A minibinder against an acyl-ACP thioesterase

An isoleucine flanked by two lysines sits on a strand of the target, an acyl-ACP thioesterase from Peptostreptococcaceae (possibly one domain of it), at a site where hydrophobic side chains lie among many basic ones.

Target sequence: MLKTYSENYIVDFRDVDRYYDIKIPQLLEIMGTVSTKHTNELGFDPFYLIRQGLAWILYEWKVDIETTKLYAQTIKIETFAVDRKGMYFIRYFGIYDKDDKLIGRAAAKWVVINTMQRKIVKLPQEILEAAKINIEELNENQKYIYDMPEKPLRLEKRQDDFIQTIFPIRFYDIDSNHHANNVKYVDWAIESLHQHEDFLKKYKVSHLSITYKKETGEDGDIICKTYMDNLRTYHEIYSSKNILLTVLELKWTERPQ

Starting binder: MSEEAKELLEELKKMIEEIENYSDDDDNKSYADIIKRFLDNAEDPTPDYLKYFIELLKEVRKS

That isoleucine is Ile120, and the 63-residue binder meets the site with its second and third helices. All structures and binding changes here are computed by a structure prediction model, not measured. Each candidate makes one substitution in the parent sequence, the best design so far, and is compared with it.

Ser30→Ala replaces a helix 2 serine that rests on target Tyr88 and hydrogen-bonds to Lys109 and the Glu150 backbone. The substitution is predicted to be neutral, and the parent stays. Alanine keeps only the Tyr88 contact, which suggests the hydrogen bonds are dispensable.

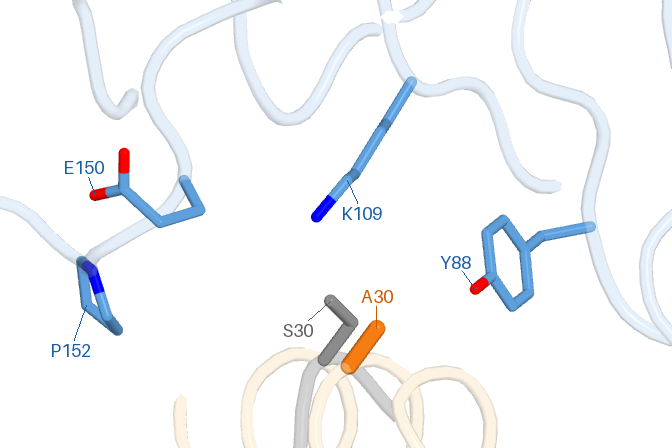
Ser30→Ala near Tyr88, Lys109 and Glu150, with the old side chain gray, the new one orange and target residues blue. The close-ups each come from a single predicted structure, whose polar contacts are dashed; only those that persist from model to model count as bonds in the text.

Phe38→Tyr adds a hydroxyl to a helix 2 ring lying against target Ile113, Arg118 and Ile120. Predicted affinity is essentially unchanged, so phenylalanine remains. Tyrosine touches the same residues, and its hydroxyl finds no hydrogen-bond partner on the target.

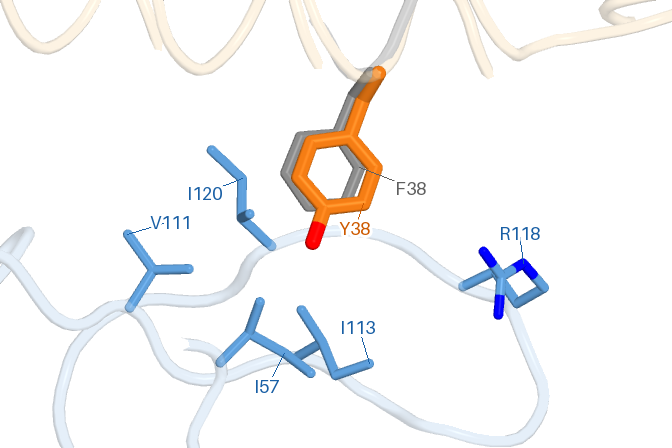
Phe38→Tyr beside target Ile113, Arg118 and Ile120.

Ile34→Glu puts an acid in helix 2 where isoleucine nestles among target Tyr59, Val111 and Ile120. Predicted binding is far weaker, and the candidate is dropped. The model cannot place the binder with confidence, possibly because burying a charge on this hydrophobic patch is costly.

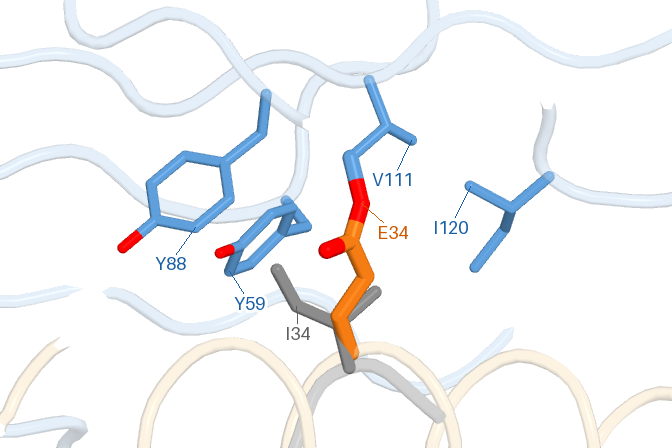
Ile34→Glu with target Tyr59, Val111 and Ile120.

Ile34→Lys brings a positive charge to the same patch. This is predicted to be strongly deleterious, and isoleucine is kept. Again no reliable pose emerges, so the position appears to need a nonpolar side chain.

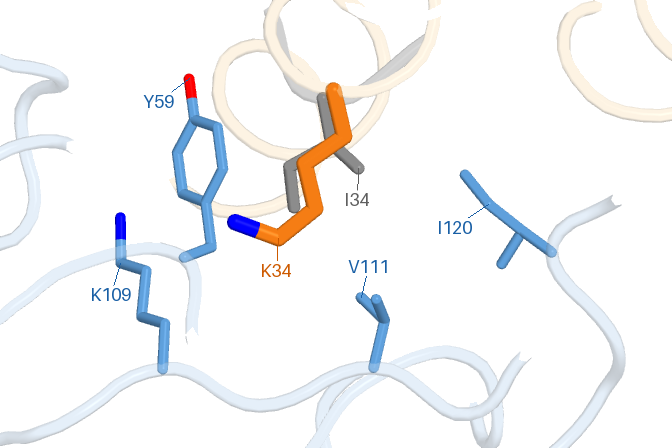
Ile34→Lys, laid onto the earlier design's pose, near target Tyr59, Lys109, Val111 and Ile120.

Tyr52→His changes a helix 3 residue that leans on target Lys119 and hydrogen-bonds to the Ile120 backbone. Predicted affinity increases, and this becomes the parent sequence. Histidine preserves both interactions, while binder Leu56 now reaches Ile120. The smaller ring may let the helix settle closer.

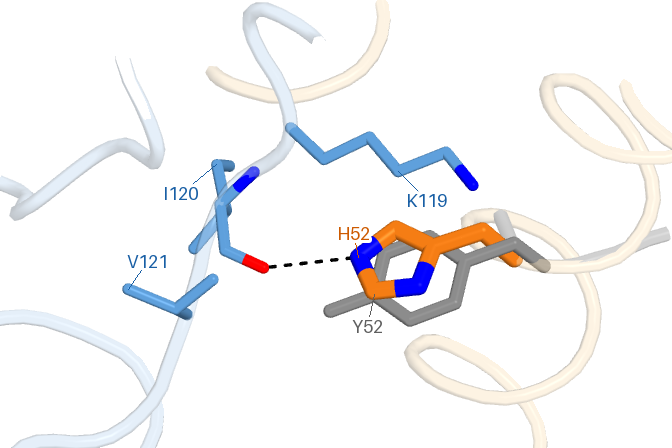
Tyr52→His alongside target Lys119, Ile120 and Val121.

Ser30→Gly removes the side chain that, in this parent, touches target Tyr88 and bonds to Lys109. The change is predicted to impair binding and is discarded. Glycine only grazes Tyr88, and binder Asp27 loses its hydrogen bond to that tyrosine. Since alanine is tolerated, the likely cost is poorer packing or a looser helix.

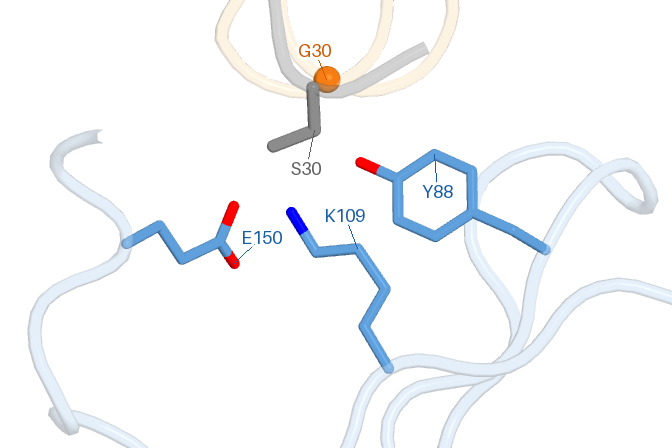
Ser30→Gly near target Tyr88, Lys109 and Glu150.

Ser30→Pro puts a ring at the same spot beside Tyr88 and Lys109. Predicted affinity decreases sharply, so serine stays. Proline still touches Tyr88, but the Asp27 bond is again lost. Lacking a backbone NH, proline probably distorts helix 2.

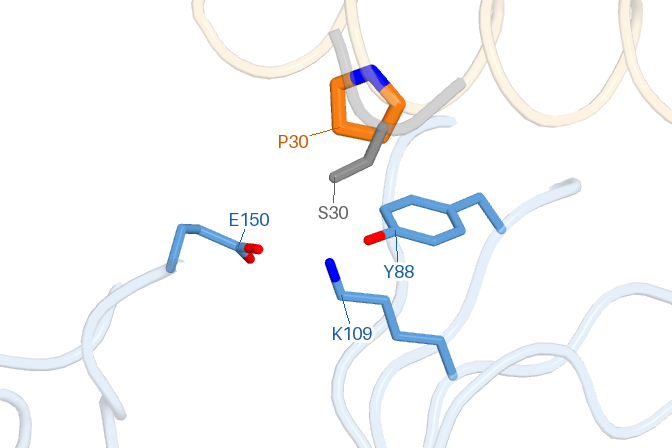
Ser30→Pro near target Tyr88, Lys109 and Glu150.

Tyr49→Asn shortens a helix 3 residue that lies along target Lys119 and hydrogen-bonds to the Arg118 backbone. Predicted binding is weaker, and tyrosine is retained. Asparagine merely brushes Gln117, Arg118 and Lys119, apparently too short to replace the ring. A new salt bridge from binder Asp48 to Lys119 does not compensate.

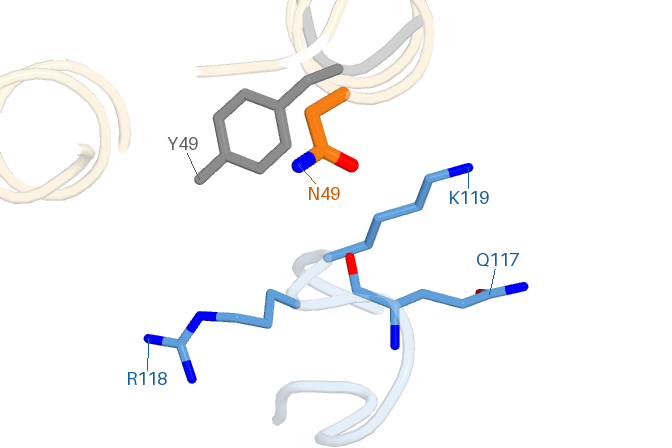
Tyr49→Asn facing target Gln117, Arg118 and Lys119.

Ser63→Asn alters the binder's C-terminal residue, which in this parent scarcely reaches target Lys85. The substitution is predicted to be deleterious and is not kept. Asparagine makes fuller contact with Lys85, so the contacts do not explain the loss.

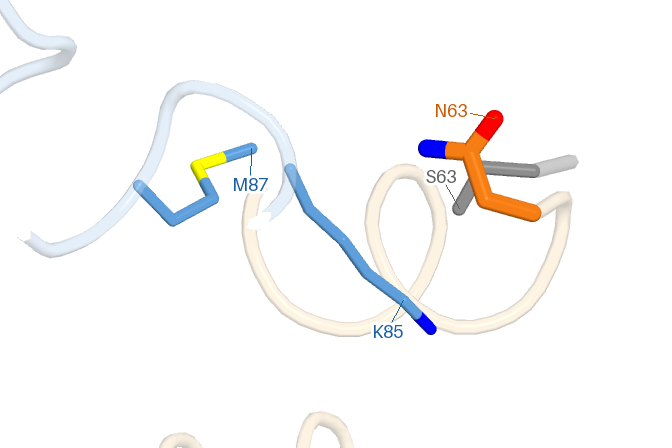
Ser63→Asn near target Lys85 and Met87.

Phe53→Lys exchanges a helix 3 ring resting on target Ile120 for a flexible cation. Predicted binding is much weaker, leaving the parent as it is. Lysine makes only glancing contact with Lys119 and Ile120, and binder Tyr49 loses its hold on Arg118 and Lys119. A positive charge probably suits neither the isoleucine nor its basic neighbours.

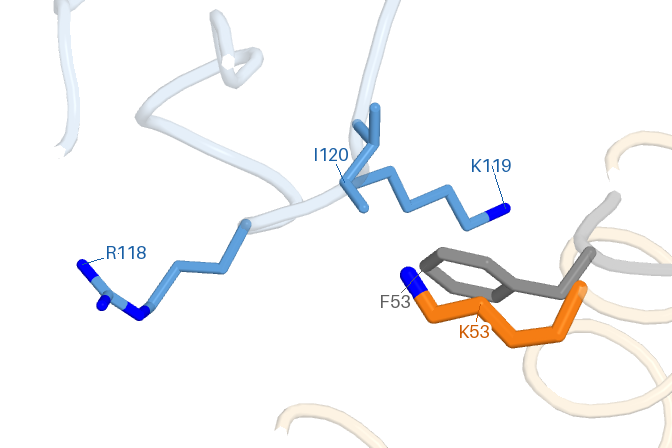
Phe53→Lys with target Arg118, Lys119 and Ile120.

His52→Gln replaces the imidazole that contacts target Lys119 and bonds to the Ile120 backbone. Predicted affinity decreases, and histidine stays. Glutamine still touches Lys119 but lacks the hydrogen bond, which a rigid ring may be better at positioning.

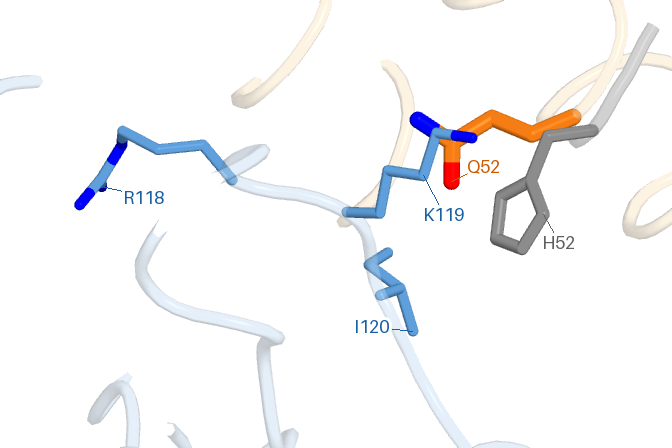
His52→Gln with target Arg118, Lys119 and Ile120.

Phe38→Asp puts a small acid in place of the ring, which now lies on target Val111, Ile113 and Ile120. The predicted effect is neutral, and the parent is unchanged. Aspartate keeps contact with Ile120 and hydrogen-bonds to Tyr59, perhaps offsetting the lost packing.

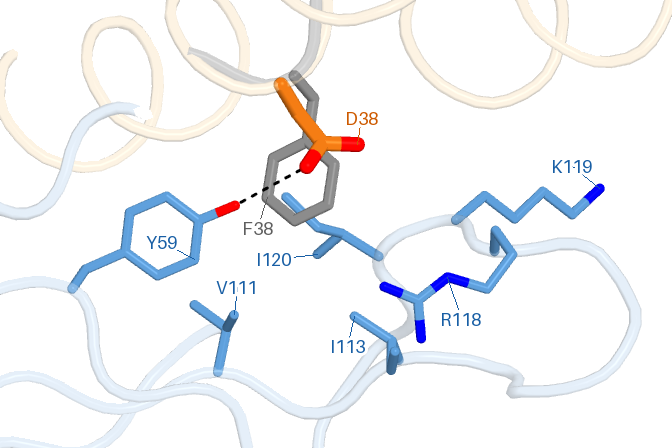
Phe38→Asp among target Tyr59, Val111, Ile113 and Ile120.

Arg37→Asn shortens a helix 2 side chain that lies against target Tyr59, Tyr212 and Lys213 and hydrogen-bonds to the backbones of Leu58, Tyr212 and Lys213. This is predicted to improve binding and is carried forward. Asparagine retains just the Tyr59 and Lys213 contacts and the Lys213 backbone bond. Removing a positive charge near the target's lysines may outweigh the lost bonds.

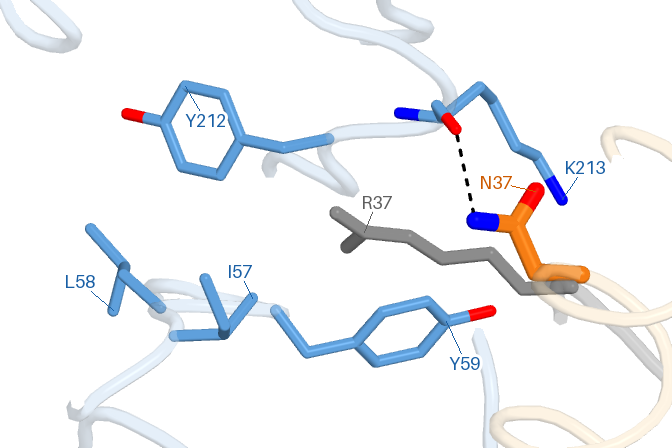
Arg37→Asn with target Leu58, Tyr59, Tyr212 and Lys213.

Phe53→His offers a polar ring where phenylalanine rests on target Ile120. The substitution is predicted to be beneficial and joins the parent sequence. Histidine touches both Lys119 and Ile120 and adds a hydrogen bond to the Ile120 backbone. Unlike lysine, it seems to combine ring packing with a well-placed polar group.

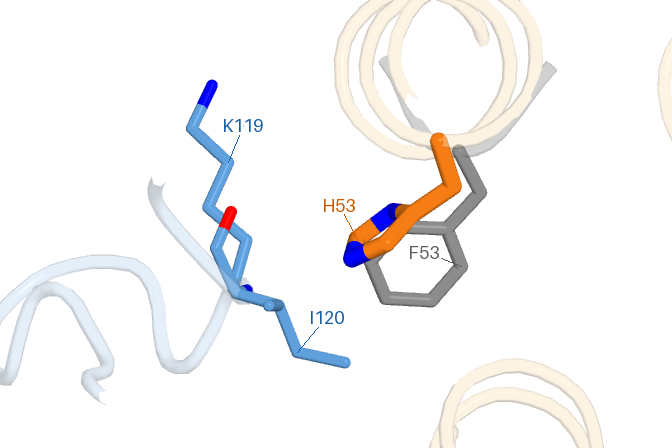
Phe53→His beside target Lys119 and Ile120.

Ser63→Gln lengthens the terminal residue, now in contact with target Lys85. Predicted binding is about the same, so serine remains. Glutamine keeps the contact and adds a bond to the Lys85 backbone, which may count for little at a mobile chain end.

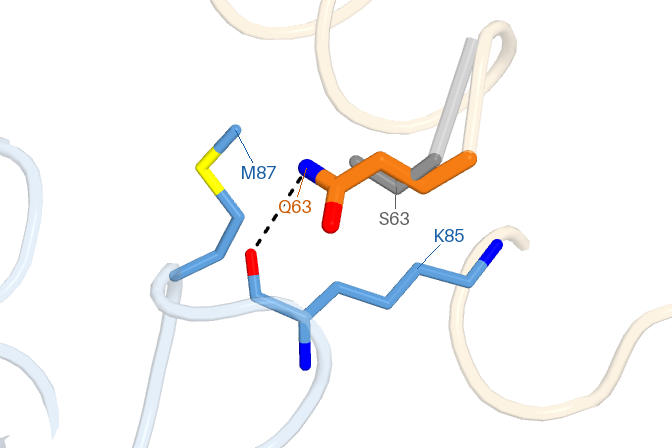
Ser63→Gln near target Lys85 and Met87.

Lys36→Arg changes a helix 2 cation that sits close to target Arg154. Predicted affinity holds steady, and lysine is kept. Arginine leaves the same pairing of like charges, which probably explains the similar result.

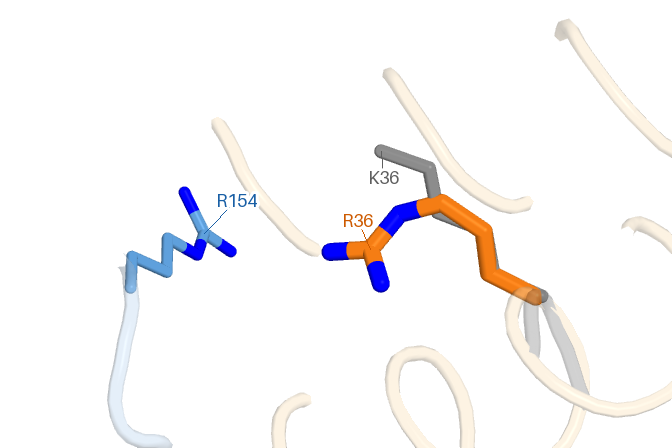
Lys36→Arg opposite target Arg154.

Leu56→Trp enlarges a helix 3 residue that sits against target Ile120. It is predicted to impair binding severely and is set aside. Tryptophan lies on Val121 and Lys122 instead, and binder Glu59 loses its packing against Lys122. The indole is probably too bulky for leucine's place.

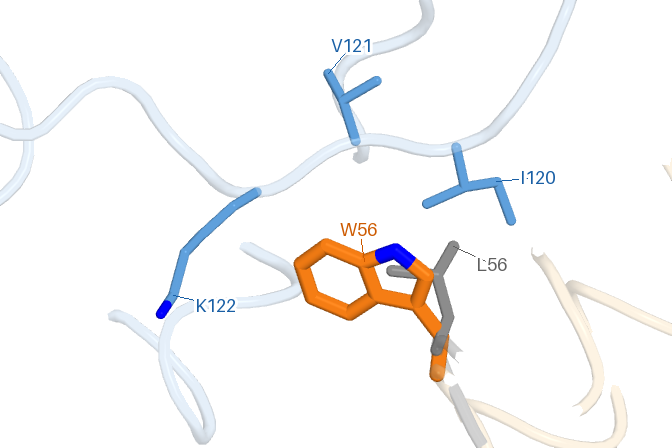
Leu56→Trp with target Ile120, Val121 and Lys122.

Tyr31→Phe removes the hydroxyl from a helix 2 ring touching target Met87, Tyr88 and Ile120. The change is predicted to be neutral, and tyrosine stays. Phenylalanine keeps these contacts, suggesting that the ring does the work.

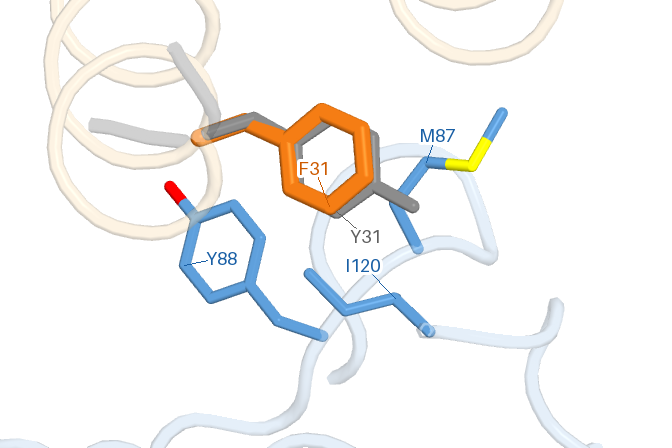
Tyr31→Phe against target Met87, Tyr88 and Ile120.

The best design carries Tyr52→His, Arg37→Asn and Phe53→His. Its interface is modelled with confidence, and its predicted binding is far stronger than that of the starting binder.

Final sequence: MSEEAKELLEELKKMIEEIENYSDDDDNKSYADIIKNFLDNAEDPTPDYLKHHIELLKEVRKS

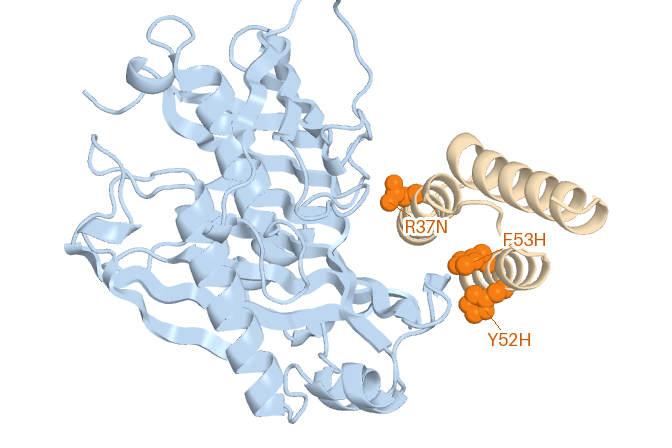
The final complex, with the target pale blue, the binder pale orange and side chains that differ from the start as orange spheres.

The predictions favor nonpolar cover for the target's Tyr59, Met87, Val111 and Ile120, supplied by binder Ile34, Leu56 and an aromatic ring at 31. Along the target strand from Arg118 to Ile120, they favor tyrosine at binder position 49 and histidines at 52 and 53, both bonding to the Ile120 backbone. Asparagine is preferred to arginine at 37, and serine or alanine suits 30. Position 38 accepts phenylalanine, tyrosine or aspartate. Binder Asp25, Asp27 and Glu59 pair with target Lys85, Arg84 and Lys122, though no candidate tests them.

The changes predicted to cost most are a charge at binder position 34, lysine at 53, tryptophan at 56 and proline at 30. Glycine at 30, glutamine at 52 and asparagine at 49 or 63 are also disfavored.